Designing a small helical binder for a ubiquitin-conjugating enzyme

A methionine sits on the first helix of our target, its greasy side chain surrounded by arginines, a lysine and a phenylalanine. The protein is ubiquitin-conjugating enzyme E2-17 kDa isoform X3, and facing this patch is an 86-residue minibinder. Every structure and every verdict here comes from computation, with no affinity measured.

Target: MSTPARRRLMRDFKRLQEDPPTGVSGAPTDNNIMIWNAVIFGPHDTPFEDGTFKLTIEFTEEYPNKPPTVRFVSKMFHPNVYADGGICLDILQNRWSPTYDVSAILTSIQHLIYRSSITSLIIIIP

Starting binder: MSERKRRLEEIARRLRRILRLFKAGDSAEARRRLAELIDEILENVDETSKNLVRRWGKDPLKMSDAEFENHLEMIYLLVSELADQA

Structure prediction before any mutation:
Amino acid sequence: MSTPARRRLMRDFKRLQEDPPTGVSGAPTDNNIMIWNAVIFGPHDTPFEDGTFKLTIEFTEEYPNKPPTVRFVSKMFHPNVYADGGICLDILQNRWSPTYDVSAILTSIQHLIYRSSITSLIIIIP
Amino acid sequence: MSERKRRLEEIARRLRRILRLFKAGDSAEARRRLAELIDEILENVDETSKNLVRRWGKDPLKMSDAEFENHLEMIYLLVSELADQA
């Protein structure tokens, strides 16, 4: 019932509510604190600025010692997002640290999207 | 042990008893006890936690069984974490 992972996730959720990062939101599903829905809003001044990018985050009882599985639900055409919605991001794989919380996960994904959009815009502008 | 920690731990024990009542089939009693406990929880937690408790504790008598169990567990996790930090 009350496990270390579940307690950590409640702490992460409370922190996210207290100090929400700009342009992201996330919350546990009503049925399971181990499964979250999250949203990243498109960065300002990019082709994605009007976009709402929905994700699911699935945790295990090994959280925070192991990263969660994160997938985009929204369709994305992005070099770091696989066809199944999986995300190519090192902190979700071999560079994970138990000190990262849900806020850090969401802001890292946001920055990944934002940097790729800026890089694409720079390459396009002659 | 601080007075705040002691109060929060007592609230957590009462929430666990409510969950046990619910799982034993006493849904109406569990719902009534949660409804009666909400105000006491609100008096002992910070403002962010109050907002969460109000959301999860809204109208326990009107919730489906699945909603009630999930919301009760969320409130229990929150109070337990606050007690650990106190």

The methionine is the target's M10. It shares its helix with R6, R7, R11, F13, K14, Q17 and E18, while M1, S2, P28, D30, N31 and I33 border the site. The binder meets them mostly with its third and fourth helices. Each mutant is built on, and compared with, the best design so far, called the parent.

How would L82→Y change the binder's engagement with the target?

Prediction: it weakens engagement greatly. L82, on the binder's fourth helix, rests against the target's K14, whose hydrocarbon stem suits a leucine. With tyrosine there, the binder cannot be placed reliably, perhaps because the ring needs too much room.

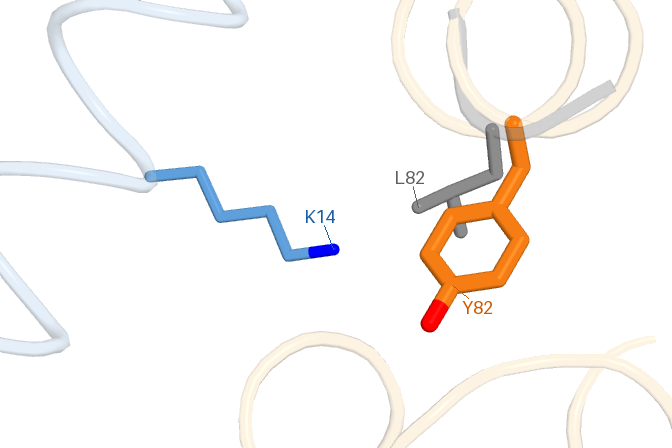
L82→Y beside the target's K14, with the old side chain in gray, the new one in orange and target residues in blue. Only one of the repeated predictions is pictured each time, with dashes for its possible hydrogen bonds; the description keeps to bonds found in a majority of the models.

True or false: relative to the parent, L52→R with L78→K would favor binding.

Prediction: false; the pair would strongly disfavor it. L52, on the third helix, lies against the target's F13, and L78, on the fourth, against M10. The mutant has no dependable docked structure. Both substitutions bring positive charge to nonpolar contacts on an already basic helix, so either could be responsible.

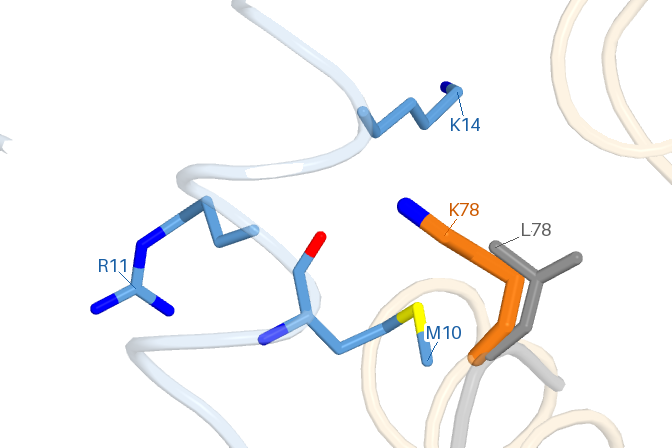
L78→K, overlaid on the parent's pose, with the target's M10, R11 and K14.

What happens to complex formation with S49→R and N70→L?

Prediction: it is heavily disfavored. S49, on the third helix, only grazes the target's K14. N70, on the fourth, hydrogen bonds to the backbone of the target's D30 and leans on N31. No convincing complex emerges. Arginine may repel the lysine, and leucine has no polar group to offer the loop, but the two effects cannot be separated.

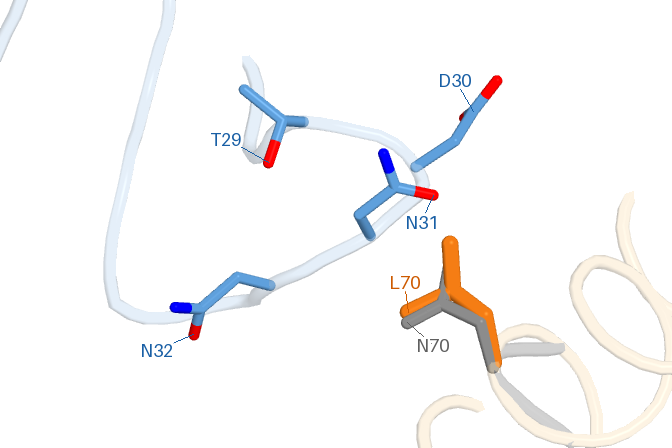
N70→L, overlaid on the parent's pose, with the target's T29, D30, N31 and N32.

True or false: the L78→Q mutant is expected to bind less tightly than the parent.

Prediction: false; binding is roughly equal. Leucine's firm contact with the target's M10 gives way to glutamine's light brush with M10 and K14. Elsewhere, the binder's N70 gains a hydrogen bond to the backbone of T29, and its E67 moves against the like-charged D30. Position 78 appears to tolerate a neutral polar residue, but the parent stays.

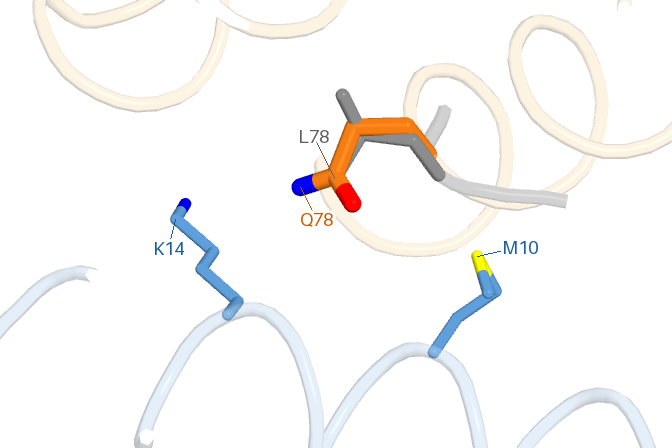
L78→Q with the target's M10 and K14.

What's M74→E likely to do to binding?

Prediction: diminish it sharply. M74, on the fourth helix, nestles against the target's M10 and I33, and the mutant finds no trustworthy position. Burying a carboxylate between those nonpolar side chains is probably costly.

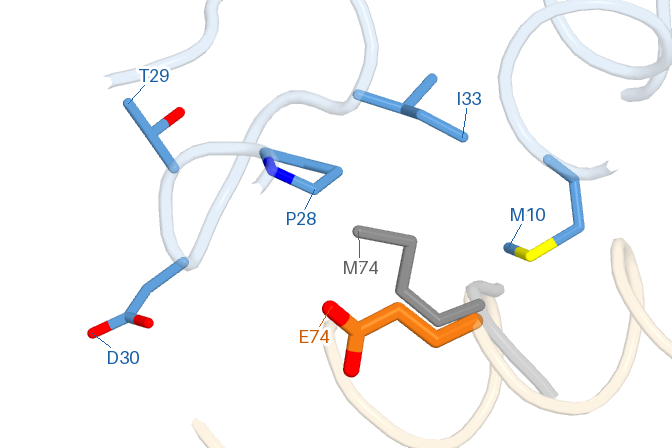
M74→E with the target's M10, P28, T29, D30 and I33.

How would R55→L with M74→P change engagement?

Prediction: it weakens engagement severely, leaving the binder's placement uncertain. R55, on the third helix, makes only glancing contact with the target's F13. Proline at 74 gives up methionine's reach toward M10 and I33 and tends to disrupt a helix. That makes it the likelier cause, though neither substitution is tested alone.

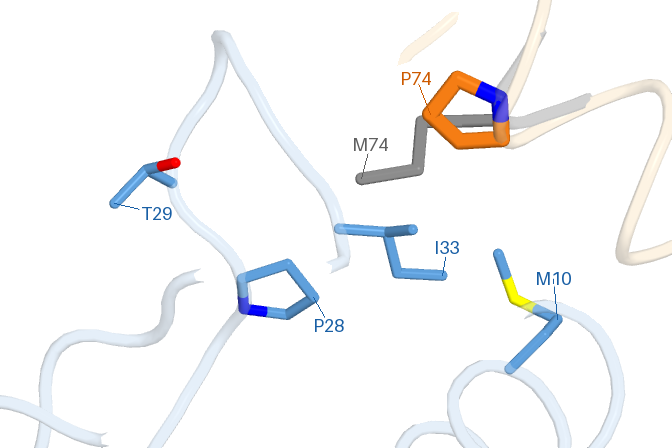
M74→P, overlaid on the parent's pose, with the target's M10, P28, T29 and I33.

True or false: L77→M would favor binding.

Prediction: false; it would disfavor binding by a wide margin. L77, on the fourth helix, fits among the target's S2, R6, M10 and I33. Methionine is also hydrophobic, yet yields no reliable complex. This spot seems to need leucine's branched shape as well as its greasiness.

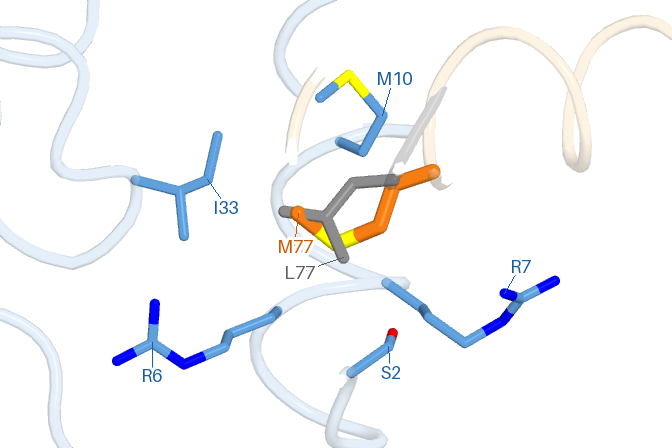
L77→M with the target's S2, R6, R7, M10 and I33.

What do H71→Y and D84→E do to complex formation?

Prediction: they leave it about the same. Both lie on the fourth helix. Position 71 trades a faint touch on the target's D30 for one on N31, and position 84 loses its salt bridge to R7. Meanwhile the binder's L52 and R55 pick up the target's Q17, through packing and a hydrogen bond respectively. Gains and losses may cancel, and neither substitution is kept.

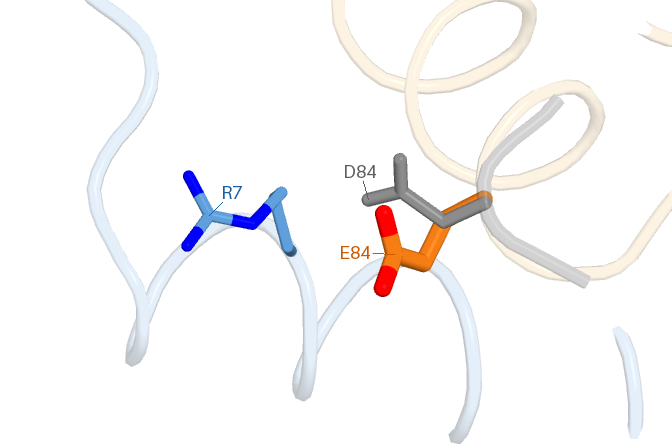
D84→E with the target's R7.

True or false: the H71→Q mutant is expected to bind less tightly than the parent.

Prediction: false; it binds more tightly. Histidine just skims the target's D30, and glutamine makes no lasting contact with the target, so the contacts do not explain the gain. Q71 goes forward in the new parent.

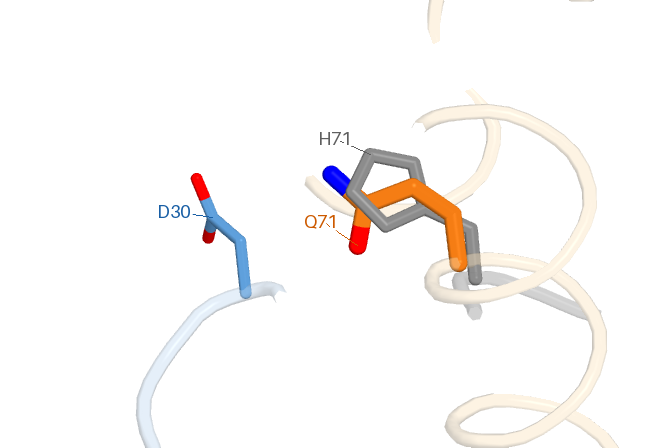
H71→Q with the target's D30.

What are D46→Y and Q85→D likely to do to binding?

Prediction: diminish it greatly. D46, in the loop before the third helix, forms a salt bridge with the target's K14, despite sitting near the acidic E18. Tyrosine holds no steady contact. Near the end of the fourth helix, Q85 lightly touches R11, while its replacement, aspartate, pairs with K14.

The binder seems to shift. Its R55, N70 and E73 gain polar contacts with the target's D30, N31 and R6 respectively, but its T48 comes away from K14, Q17 and E18. The new salt bridges apparently do not make up for releasing that end of the site.

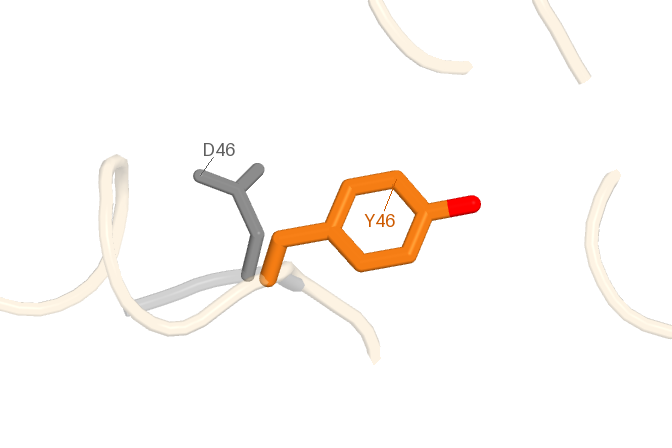
D46→Y, with the parent overlaid on the mutant's pose and no target residue near enough to draw.

How would E81→D with L82→F change engagement?

Prediction: it weakens engagement considerably. E81, on the fourth helix, lies along the target's R11 and forms a salt bridge with it. The shorter aspartate keeps the touch but loses the bridge, and phenylalanine at 82 hardly reaches K14. The binder's Y76 gains contact with S2, while its T48 leaves K14 and its D84 lets go of R7. The result echoes tyrosine at 82, though aspartate may share the blame.

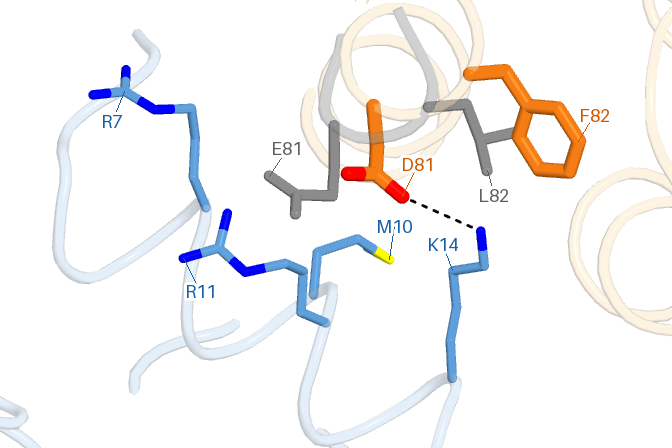
E81→D and L82→F with the target's R7, M10, R11 and K14.

True or false: S80→E with E81→A would favor binding.

Prediction: true. Serine at 80, on the fourth helix, rests against the target's R7, whereas glutamate reaches S2 and hydrogen bonds to its side chain and backbone. Alanine at 81 gives up the R11 salt bridge and tucks against R7 and M10, and the binder's Q85 settles onto R11. A small side chain may let the helix sit closer. Both substitutions join the parent.

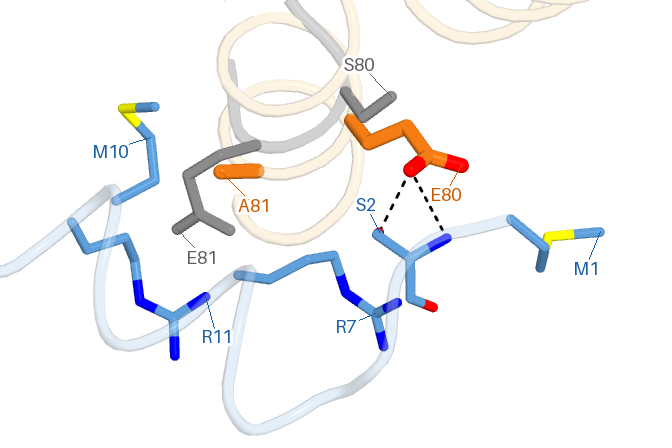
S80→E and E81→A with the target's M1, S2, R7, M10 and R11.

What happens to complex formation with L52→K and L78→Q?

Prediction: it is strongly disfavored. In this parent, L52 lies against the target's Q17 and L78 against M10; the mutant has no credible docked arrangement. Since L78→Q was tolerated in the starting design, suspicion falls on the lysine, which adds positive charge near the target's K14. The background has changed, however, so that remains an inference.

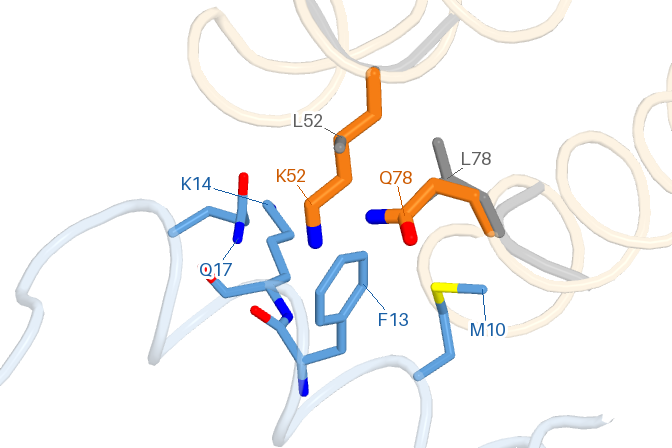
L52→K and L78→Q, overlaid on the parent's pose, with the target's M10, F13, K14 and Q17.

True or false: the mutant with L52→M and D84→E is expected to bind less tightly than the parent.

Prediction: false; it binds more tightly. Position 52 moves from the target's Q17 to F13 and K14, where flexible methionine can follow an aromatic ring and a lysine stem. In this parent D84 lies against R7 and bridges to both R7 and R11, and glutamate does the same. The visible change is at 52, but the pair shares the credit, and both are kept.

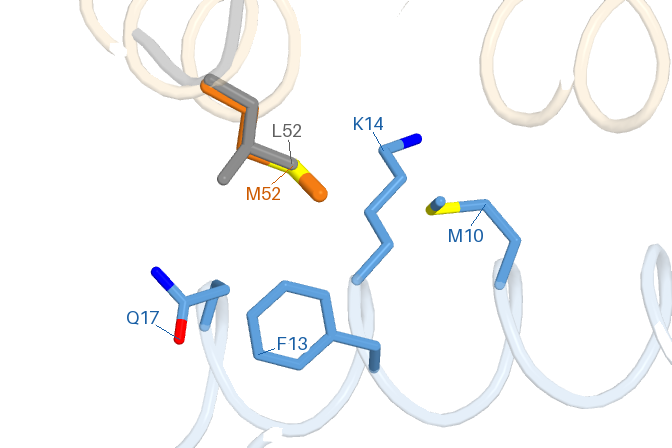
L52→M with the target's M10, F13, K14 and Q17.

What are E80→S and E84→D likely to do to binding?

Prediction: diminish it. Serine at 80 gives up the hydrogen bonds to the target's S2 and returns to R7. Aspartate at 84 holds R7 but no longer bridges to R11. The binder's N70 gains a hydrogen bond to N31 and its Y76 touches S2, apparently without compensating. The reach of one or both glutamates seems useful, so they stay.

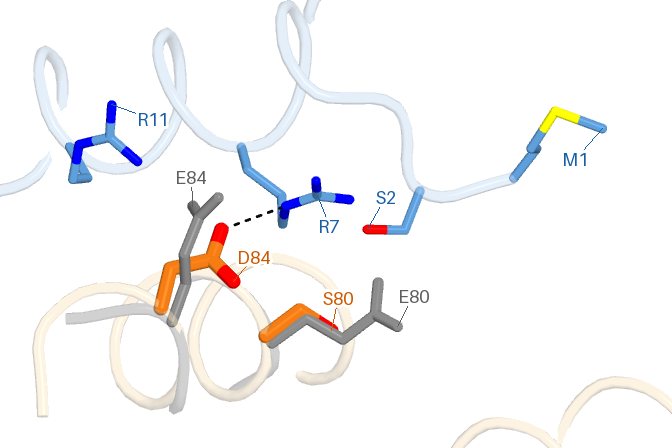
E80→S and E84→D with the target's M1, S2, R7 and R11.

How would E67→M with A81→E change engagement?

Prediction: it weakens engagement greatly. E67, on the fourth helix, has no stable partner, while methionine there touches the target's D30. Glutamate at 81 restores the R11 salt bridge at the expense of alanine's fit against R7 and M10. The binder's N70 gains hydrogen bonds to the backbone of D30 and I33, but its L77 slides from I33 toward S2, its T48 leaves K14, and its E80 loses the S2 backbone.

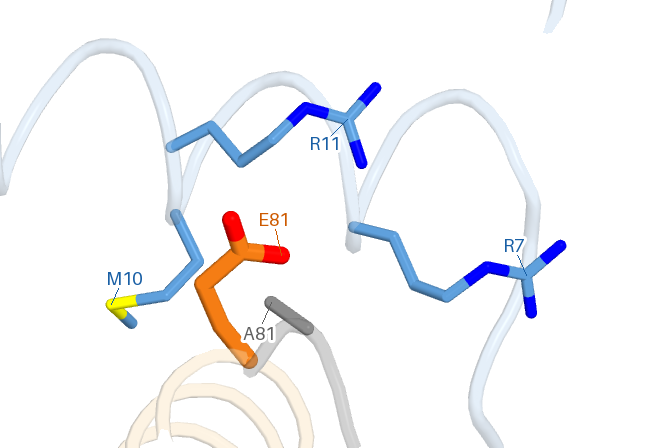
A81→E with the target's R7, M10 and R11.

True or false: A81→E on its own would favor binding.

Prediction: false; it would strongly disfavor binding. Again glutamate leaves the target's R7 and M10 to pair with R11, and again the binder's T48, L77 and E80 lose their holds on K14, I33 and the S2 backbone. The binder's L19 now touches M1, its N70 bonds to the D30 backbone, and its E67 sits near that like-charged aspartate. This substitution alone is enough for a large loss, probably because the longer side chain unseats the helix.

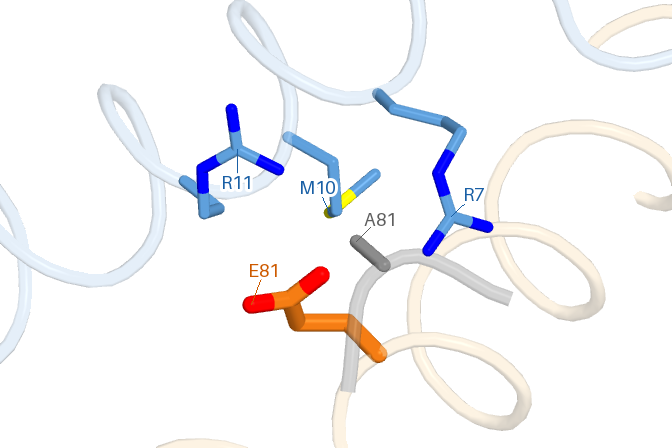
A81→E alone, with the target's R7, M10 and R11.

The best design carries L52→M, H71→Q, S80→E, E81→A and D84→E. Its interface is modelled with confidence, and it is predicted to bind far better than the starting design.

Final binder: MSERKRRLEEIARRLRRILRLFKAGDSAEARRRLAELIDEILENVDETSKNMVRRWGKDPLKMSDAEFENQLEMIYLLVEALAEQA

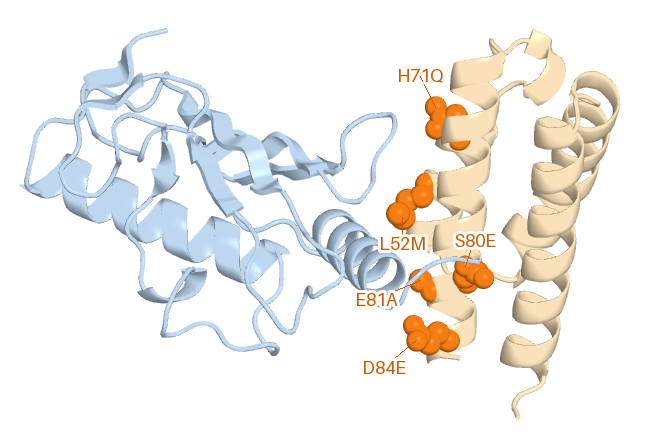
The whole final complex, with the target in pale blue, the binder in pale orange and the side chains that differ from the start as orange spheres.

For this target, the predictions favor a nonpolar core around M10, built from the binder's W56, M74, L77, L78 and A81. Position 77 prefers leucine to methionine, 81 prefers alanine to glutamate in the final setting, and 78 shows some tolerance for glutamine. Along the target's F13 and K14, the favored side chains are hydrophobic but modest in size: methionine at 52 and leucine at 82.

Polar residues belong around the rim. The binder's E80 reaches the target's S2, E84 pairs with R7 and R11, D46 with K14, and N70 rests on N31. T48 lies against K14, Q17 and E18, and glutamine is favored at 71 for no visible reason. The predictions warn against charge or proline at 74, aromatic rings at 82 and, less certainly, positive charge at 52 or 78. They also warn against buying a salt bridge at the cost of a close fit.